# Questions at a Lipocalin-like Surface

Target, the Lipocalin-like domain-containing protein from Cytophagales (possibly one domain of it): MKKLNTFFAGLMLLLLSLQVNAQTKKGVDYFEGKWKIAIPGTPLGDLKRLIILEKKDNGLSGVVKDDATGKEIAKISKVEVKDNEITIYYNANDVDAVLLLTRKDDEHVAGNLLEAYTVEGIRVKE

Starting design, a 74-residue minibinder: MNEEEKEIIKIFEEFIKIIVREFGKKKAKKILKAILKELKKILKDASSSGPPEEIIEFLKELIKQFEIALLQLN

Here is the predicted structure of the unmutated complex.
């Protein structure tokens, strides 16, 4: 009884370890790609953007686009990358935007813009 | 923020909506940029030896309203 329970506990830990390594991307590998973000409740209604992030020099770079038209709003100035979080810096209309995105699950992020406005985001599948 | 500051925030939210509606995107950007520039100057001057921290935080909140509006007008 005790030896069998220990065997199943060890097997479960091994399987969990294999699943974590095979299923969990982080940092640059997780955040690379396209993201649709939405910011509800701004003075002018909902803000919607497409964020395109590409690998560059062990980090990320990219652009911010209007979600509806695909027009480029700005080039991203800098991306600070952590395992489960990025900070995206860009300038548009003389405003220095700071966009924080935190991993929620494989397809969702959440965060804020300007340390004030709640952001929700979903990965664009290809 | 106190109730008066919350009311002022709402007034500026409506002001931003009216400016965009009445002048259109391009002219509204110019007006909002000018106001943002003045608010940032007021904040900078106040930070050196100015009003209480609560007023500083209120100015920062007001600045953020104009910033998000400008980011949205792209």
């Amino acid at each position: 009884m005790k030896k069998l329970n220990t065997f199943f506990a060890g097997l479960m830990l091994l399987l969990l370890s294999l699943q974590v390594n095979a299923q969990t991307k982080k940092g640059v590998d997780y955040f690379e790609g396209k993201w649709k973000i939405a910011i509800p409740g701004t003075p002018l209604g909902d803000l919607k953007r497409l964020i395109i992030l590409e690998k560059k020099d062990n980090g990320l770079s990219g652009v911010v686009k209007d979600d509806a038209t695909g027009k480029e709003i700005a080039k991203i100035s800098k991306v600070e990358v952590k395992d489960n979080e990025i900070t995206i810096y860009y300038n548009a209309n003389d405003v220095d935007a700071v966009l924080l995105l935190t991993r929620k699950d494989d397809e969702h992020v959440a965060g804020n813009l300007l340390e004030a406005y709640t952001v929700e985001g979903i990965r664009v599948k290809e | 923020m106190n109730e008066e500051e919350k009311e002022i925030i709402k007034i500026f939210e409506e002001f931003i909506k009216i400016i965009v509606r009445e002048f259109g995107k391009k002219k509204a950007k110019k007006i909002l940029k000018a106001i943002l520039k003045e608010l940032k100057k007021i904040l900078k001057d106040a930070s050196s030896s100015g009003p209480p921290e609560e007023i500083i935080e209120f100015l920062k909140e007001l600045i953020k309203q104009f910033e998000i509006a400008l980011l949205q007008l792209n």

Nothing here is measured: the structures and every effect on binding are a model's predictions.

## The middle of helix 3

Q: The first mutant carries valine in place of Gln65, in the binder's helix 3. Gln65 only grazes the target's Pro43 and Tyr117. Does a nonpolar side chain change anything here?

A: This mutant is more likely to bind, by the model, and becomes the working design. Val65 grazes the same two target residues, so the contacts hardly explain the gain. Perhaps a nonpolar side chain simply suits proline and tyrosine better than a polar one.

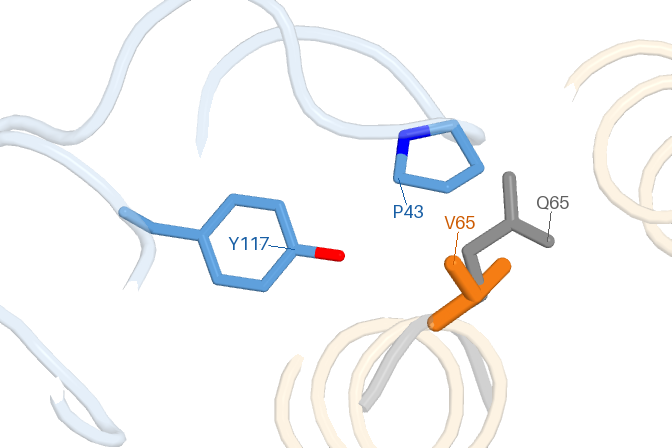
Valine in place of Gln65, near the target's Pro43 and Tyr117, with the old side chain gray, the new one orange and the target's residues blue. Each close-up shows one of several predicted models, with close polar atoms joined by dashes; some don't hold up in repeat predictions, and the text doesn't count them.

Q: One turn back in helix 3, Lys64 lightly touches the target's Leu114, Glu115, Ala116 and Tyr117. The next mutant has alanine in place of Lys64. How much does the long, charged side chain matter?

A: By the model, the mutant is about as likely to bind as before, so the working design stays as it is. Ala64 still skims Leu114, Ala116 and Tyr117. Nearby, the binder's Glu67 and Ile68 now reach Leu114, while Leu70 no longer rests against Asn93. The lysine's touch is slight to begin with, which may be why so little is lost.

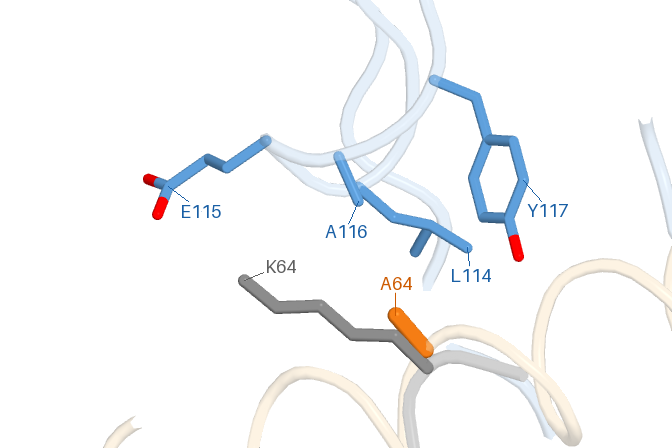
Alanine in place of Lys64, near the target's Leu114, Glu115, Ala116 and Tyr117.

## Helix 1 and the end of helix 3

Q: This mutant makes two substitutions: arginine in place of Lys17, in helix 1, and tyrosine in place of Gln72, near the end of helix 3. Lys17 rests against the target's Pro43. The side chain of Gln72 hydrogen-bonds to Thr42 and to the backbone of Leu44, Gly45 and Asp46, and lies against Leu44 and Leu47. What happens when those hydrogen bonds are traded for an aromatic ring?

A: The model rates the pair more likely to bind, and both substitutions enter the working design. Arg17 hydrogen-bonds to the backbone of Pro43. Tyr72 keeps one side-chain hydrogen bond, to the backbone of Leu44, and lies against Leu44, Gly45, Asp46 and Leu47, while its own backbone hydrogen-bonds to Arg49. The larger, aromatic side chain probably offers more surface to this loop, but the two substitutions arrive together and the credit can't be divided.

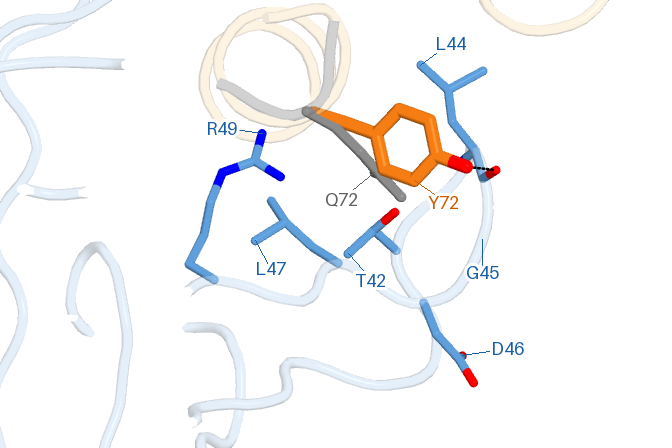
Tyrosine in place of Gln72, near the target's Thr42, Leu44, Gly45, Asp46, Leu47 and Arg49.

Q: Now glutamine stands in place of Glu13, in helix 1, and lysine in place of Leu70, in helix 3. Glu13 sits against the target's Pro43. Leu70 lies against Asn93 and Val95, and its backbone hydrogen-bonds to Asn93. Can a lysine do the leucine's job?

A: Less likely to bind, by the model; the working design is unchanged. Yet Gln13 keeps its place against Pro43, and Lys70 keeps all of Leu70's contacts and adds a side-chain hydrogen bond to the backbone of Asn93. Arg17 also gains contact with Pro43. On the other side of the ledger, the binder's Lys33 pulls away from Asn93 and Asp94, and Tyr72 loses its backbone hydrogen bond to Arg49. A positive charge beside nonpolar Val95 may cost more than the new bond returns, though Gln13 could share the blame.

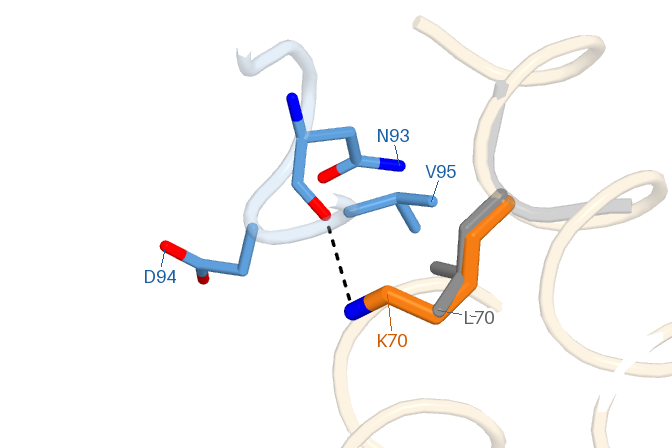
Lysine in place of Leu70, near the target's Asn93, Asp94 and Val95.

Q: Two helix 3 substitutions come together next: valine in place of Ile68 and histidine in place of Tyr72. Ile68 nestles against the target's Thr42, Pro43, Leu113 and Tyr117. Tyr72 covers Leu44, Gly45, Asp46 and Leu47, with a side-chain hydrogen bond to the backbone of Leu44 and a backbone one to Arg49. Are these smaller relatives enough?

A: The model sees no real difference: the mutant is about as likely to bind, and the working design stands. Val68 gives up Leu113 but keeps the other three. His72 hydrogen-bonds to Thr42, still meets Leu44, Gly45 and Leu47, and keeps the backbone bond to Arg49. Lys64 gains a side-chain hydrogen bond to the backbone of Leu114, as Leu71 loses contact with that residue. Both newcomers resemble what they replace, one nonpolar and one aromatic, which may be why the change is tolerated.

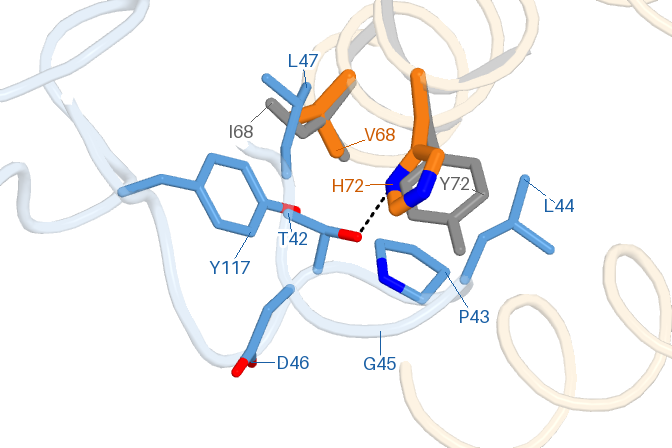
Histidine in place of Tyr72 and valine in place of Ile68, near the target's Thr42, Pro43, Leu44, Gly45, Asp46, Leu47 and Tyr117.

## Facing Asn93 and Asp94

Q: Back to Leu70, which lies against the target's Asn93 and Val95 and hydrogen-bonds to Asn93 through its backbone. What if glutamine, polar but uncharged, stands in place of Leu70, with nothing else altered?

A: About as likely to bind, by the model, so the working design keeps its leucine. Gln70 holds the backbone hydrogen bond and the contact with Val95, but no longer lies against Asn93. Tyr72 loses its backbone bond to Arg49. Having no charge may be what makes glutamine acceptable beside Val95.

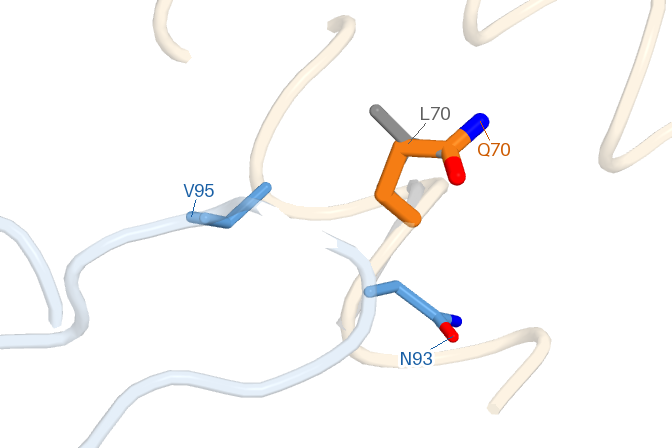
Glutamine in place of Leu70, near the target's Asn93 and Val95.

Q: In helix 2, Lys29 rests against the target's Asn93. The mutant has arginine in place of Lys29. Does the larger positively charged side chain do anything different?

A: Binding is about as likely as before, by the model, and the working design does not change. Arg29 merely brushes Asn93. Elsewhere, Tyr72 loses its backbone hydrogen bond to Arg49, and the binder's Asn74 loses one to Asn93. The charge is the same and the contact minor, so a small effect seems reasonable.

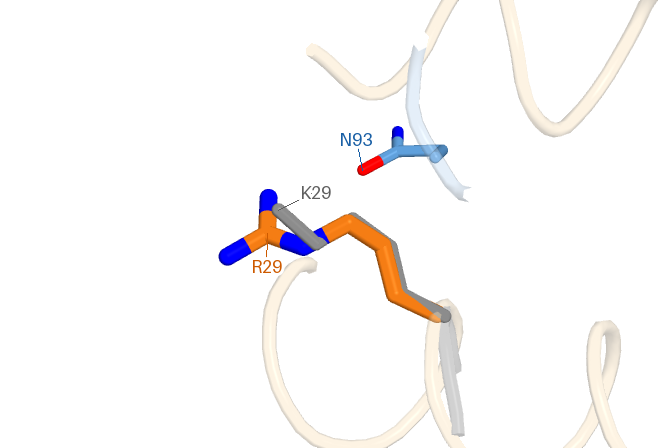
Arginine in place of Lys29, near the target's Asn93.

Q: Lys33, also in helix 2, touches the target's Asn93 and Asp94 and forms a salt bridge with Asp94. This mutant places glutamate in place of Lys33 and phenylalanine in place of Leu70, the residue that lies against Asn93 and Val95 with a backbone hydrogen bond to Asn93. What follows when the charge is reversed and the leucine becomes aromatic?

A: The mutant is far less likely to bind, by the model, and is set aside. Glu33 now sits close to Asp94 with the same negative charge. Phe70 still lies against Asn93 and Val95, but without the backbone hydrogen bond. Leu71 loses Ala92 and Leu113, and Tyr72 loses Arg49. Repulsion between the two acids is a likely contributor, though this mutant can't separate it from the effect of Phe70.

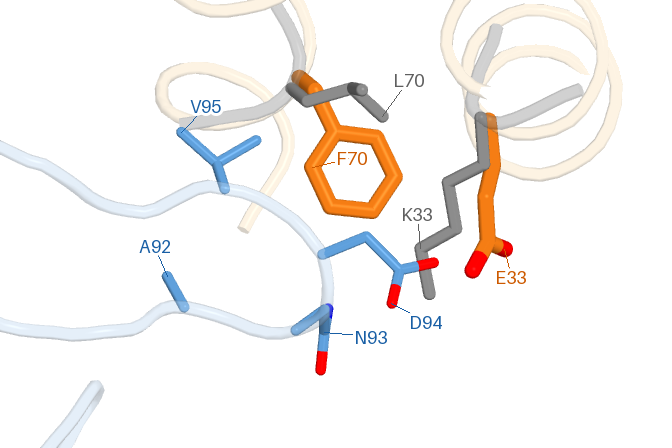
Phenylalanine in place of Leu70 and glutamate in place of Lys33, near the target's Ala92, Asn93, Asp94 and Val95.

Q: Three substitutions now: lysine in place of Arg17, histidine in place of Leu70, and histidine in place of Asn74, in the tail after helix 3. Arg17 hydrogen-bonds to the backbone of the target's Pro43. Leu70 meets Asn93 and Val95 and holds Asn93 through its backbone. Asn74 rests against Ile73 and hydrogen-bonds to Asn93. Do two histidines find good partners here?

A: By the model, this mutant is far less likely to bind, and the working design remains. On paper the histidines do well. His70 keeps the backbone bond, adds a hydrogen bond to Asn93 and stays against Val95; His74 hydrogen-bonds to the backbone of Ile73 and touches Ile73, Ala92 and Asn93. Lys17 rests against Pro43 without Arg17's hydrogen bond, Lys33 loses Asn93, and Tyr72 loses Arg49. These contacts don't account for so large a drop, and no single substitution can be blamed.

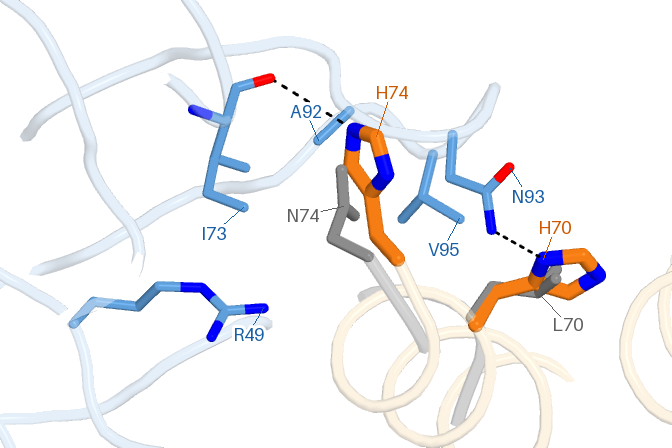
Histidine in place of Asn74 and histidine in place of Leu70, near the target's Arg49, Ile73, Ala92, Asn93 and Val95.

Q: Leu70 once more, against the target's Asn93 and Val95, its backbone bonded to Asn93. The only substitution is arginine in place of Leu70. How does this long, charged side chain fare alone?

A: It makes the design less likely to bind, by the model, and Leu70 stays. Arg70 retains the leucine's contacts and adds a side-chain hydrogen bond to the backbone of Asn93. Lys33 again withdraws from Asn93 and Asp94, and Tyr72 from Arg49. With lysine and arginine both scoring below the uncharged glutamine, positive charge looks like the probable problem.

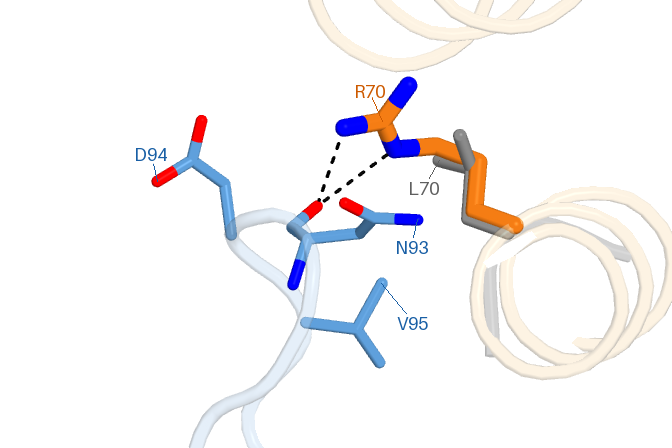
Arginine in place of Leu70, near the target's Asn93, Asp94 and Val95.

## Across helices 2 and 3

Q: The next mutant has tyrosine in place of Lys33, valine in place of Ile68 and lysine in place of Tyr72. Lys33 pairs with the target's Asp94 and touches Asn93. Ile68 meets Thr42, Pro43, Leu113 and Tyr117. Tyr72 covers Leu44 through Leu47, with hydrogen bonds to the backbone of Leu44 and, from its own backbone, to Arg49. Does the interface survive all three?

A: Far less likely to bind, by the model, so nothing is carried forward. The model finds no placement on the target that it trusts, leaving no new contacts to read. Losing the positive charge opposite Asp94 may contribute, but the three substitutions can't be told apart.

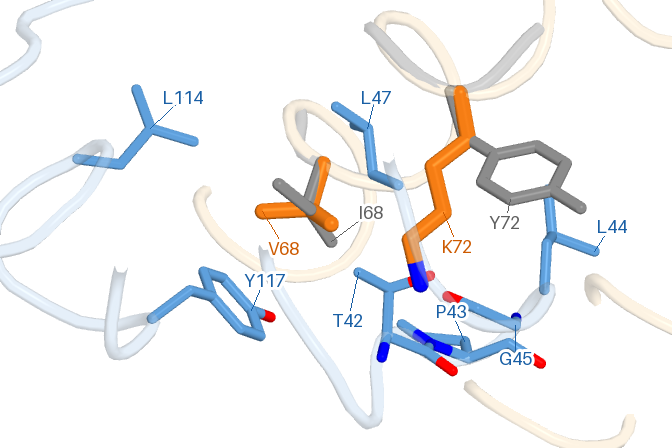
Lysine in place of Tyr72 and valine in place of Ile68, with the mutant laid onto the earlier design's pose, near the target's Thr42, Pro43, Leu44, Gly45, Leu47, Leu114 and Tyr117.

Q: Val65 grazes the target's Pro43 and Tyr117. If nonpolar is acceptable there, what about a much bigger nonpolar residue, phenylalanine in place of Val65?

A: This mutant is less likely to bind, by the model, and valine is kept. Phe65 does rest more firmly against Pro43. But the binder's Val20 loses Leu44, and Tyr72 loses its backbone bond to Arg49. Phenylalanine is probably too bulky for this spot.

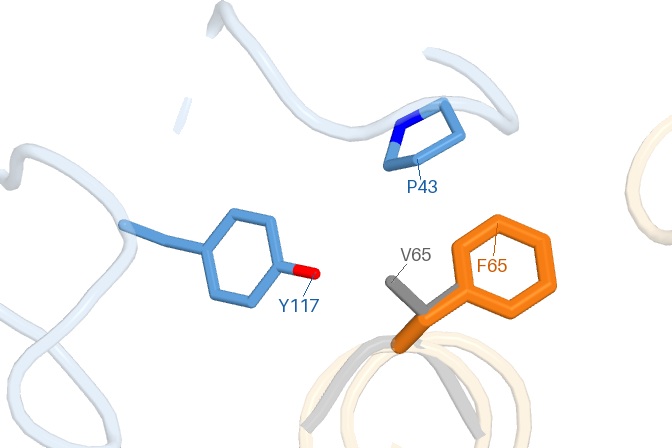
Phenylalanine in place of Val65, near the target's Pro43 and Tyr117.

Q: Glu67, in helix 3, lies against the target's Val95, an acid beside a nonpolar residue. What does tyrosine in place of Glu67 bring?

A: The mutant is about as likely to bind, by the model, and the working design is unaltered. Tyr67 touches both Val95 and Leu114, and Lys64 gains a side-chain hydrogen bond to the backbone of Leu114. Meanwhile Leu70 loses Asn93 and Leu71 loses Leu114. The larger side chain's gains may be offset by these losses.

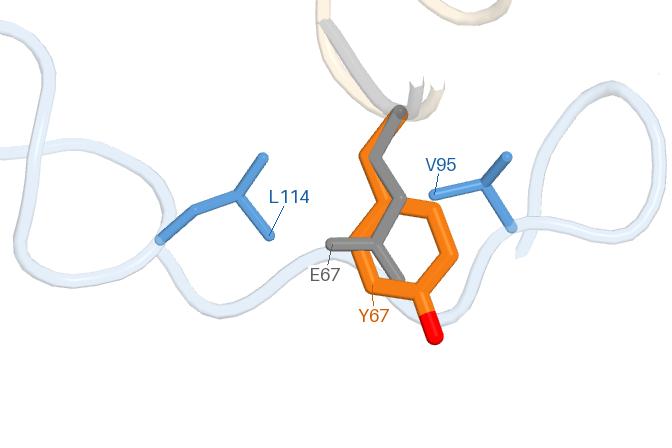
Tyrosine in place of Glu67, near the target's Val95 and Leu114.

Q: Three substitutions again: tyrosine in place of Glu61, glutamine in place of Glu67 and serine in place of Asn74. Glu61, early in helix 3, has no steady contact with the target. Glu67 lies against Val95. Asn74 rests against Ile73 and hydrogen-bonds to Asn93. What does the set do together?

A: The model finds this mutant more likely to bind, and all three substitutions join the working design. Tyr61 now brushes the target's Ala116 and Tyr117. Gln67 stays against Val95, and Ser74 stays against Ile73 but gives up the bond to Asn93. Lys64 gains a side-chain hydrogen bond to the backbone of Leu114, while Lys33 has less contact with Asp94. The aromatic ring at 61 may help by reaching a surface that glutamate does not, but the set does not show which substitution matters.

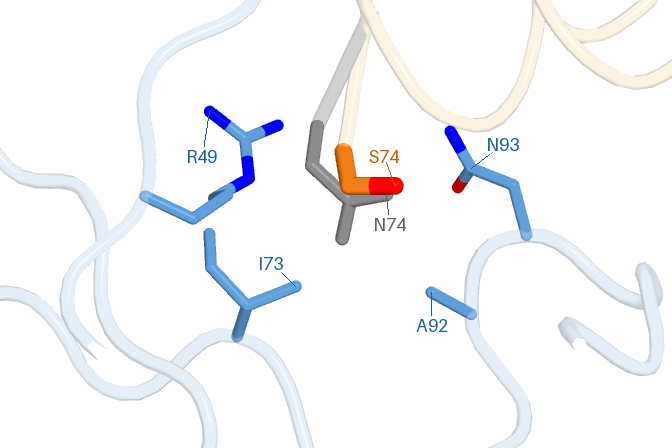
Serine in place of Asn74, near the target's Arg49, Ile73, Ala92 and Asn93.

## Around Leu44, and away from the target

Q: Here leucine stands in place of Lys29, glutamine in place of Tyr72 and asparagine in place of Leu73. Lys29 only brushes the target's Asn93. Tyr72 covers Leu44 through Leu47, bonded to the backbone of Leu44 and, through its own backbone, to Arg49. Leu73 rests against Leu44. Can polar residues hold the end of helix 3?

A: By the model the mutant is far less likely to bind, and the working design stays put. Gln72 hydrogen-bonds to Thr42 and to the backbone of Leu44 and Gly45, and touches Leu44 and Leu47, but its backbone bond to Arg49 is gone. Asn73 only skims Leu44 and Asn93. Leu29 rests against Asn93, Ile16 reaches Pro43, and Lys33 meets Asp94 more closely, while Leu70 loses Asn93. Polar asparagine is probably a poor partner for Leu44, though the three changes are not separated.

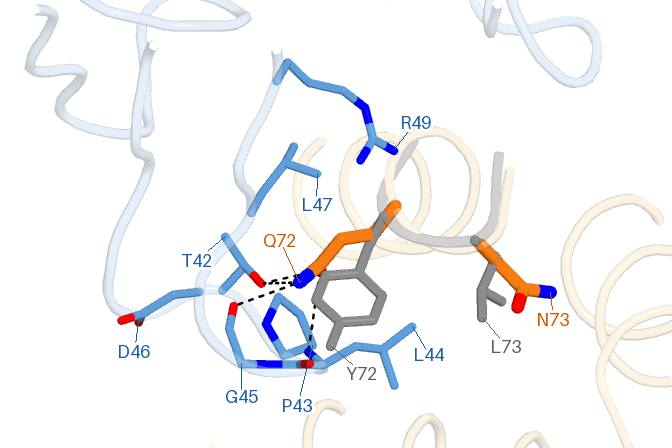
Glutamine in place of Tyr72 and asparagine in place of Leu73, near the target's Thr42, Pro43, Leu44, Gly45, Asp46, Leu47 and Arg49.

Q: Finally, consider two binder residues with no steady target contact: glycine in place of Ile8, in helix 1, and histidine in place of Leu43, in helix 2. Does binding notice?

A: Hardly: the mutant is about as likely to bind, by the model, and the working design is kept. Neither new residue touches the target steadily. That distance probably explains the small effect.

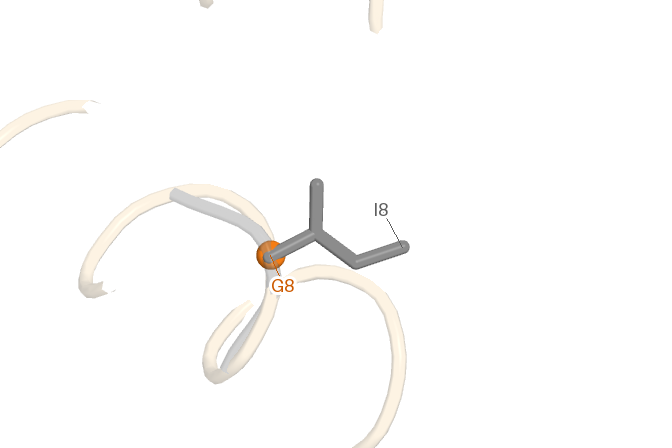
Glycine in place of Ile8, with no target residue close enough to be drawn.

## The whole interface

The overall best is the working design with Arg17, Tyr61, Val65, Gln67, Tyr72 and Ser74. By the model, it is far more likely to bind than the starting design; whether it really binds is unknown.

Final design: MNEEEKEIIKIFEEFIRIIVREFGKKKAKKILKAILKELKKILKDASSSGPPEEIIEFLKYLIKVFQIALLYLS

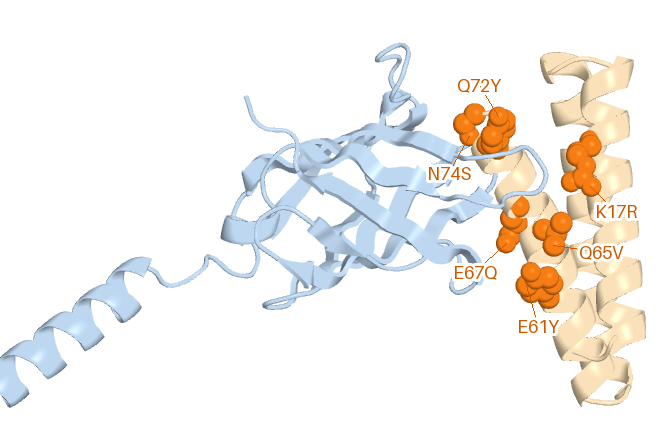
The whole final complex, with the target pale blue, the binder pale orange and the side chains that differ from the start as orange spheres.

## What this target wants from a binder

The predictions favor a binder whose helix 3 carries most of the interface. Its Ile68, Leu70, Leu71 and Leu73 present nonpolar side chains to the target, and Tyr72 covers the loop from Leu44 to Leu47. Helix 1 supports it with Ile16 and Val20 against Leu44, and Arg17 bonded to the backbone of Pro43. Leu71, Ile16 and Val20 are never varied, so their importance is inferred from contacts alone.

The clearest lessons come from single substitutions. Position 65 favors a modest nonpolar side chain: valine does better than glutamine or phenylalanine. Position 70 favors leucine, accepts glutamine and disfavors arginine; lysine points the same way, though it arrives with Gln13. Positions 64, 67 and 29 are forgiving, at least for the single changes tried.

Other lessons are less certain. At 72, tyrosine arrives with Arg17, histidine is tolerated alongside Val68, and lysine and glutamine appear only in mutants that fall far behind. An aromatic residue is therefore the safer choice. At 33, a positive charge opposite the target's Asp94 is favored, since glutamate and tyrosine also appear only in such mutants. Leucine at 73 rests on similarly mixed evidence.

What to avoid, then, is positive charge at 70, bulk at 65 and, probably, negative charge facing Asp94. Nor is it enough to collect contacts: Arg70 gains a hydrogen bond and Phe65 a firmer touch, yet both are predicted to bind less well. A new contact is best judged with what its neighbors lose.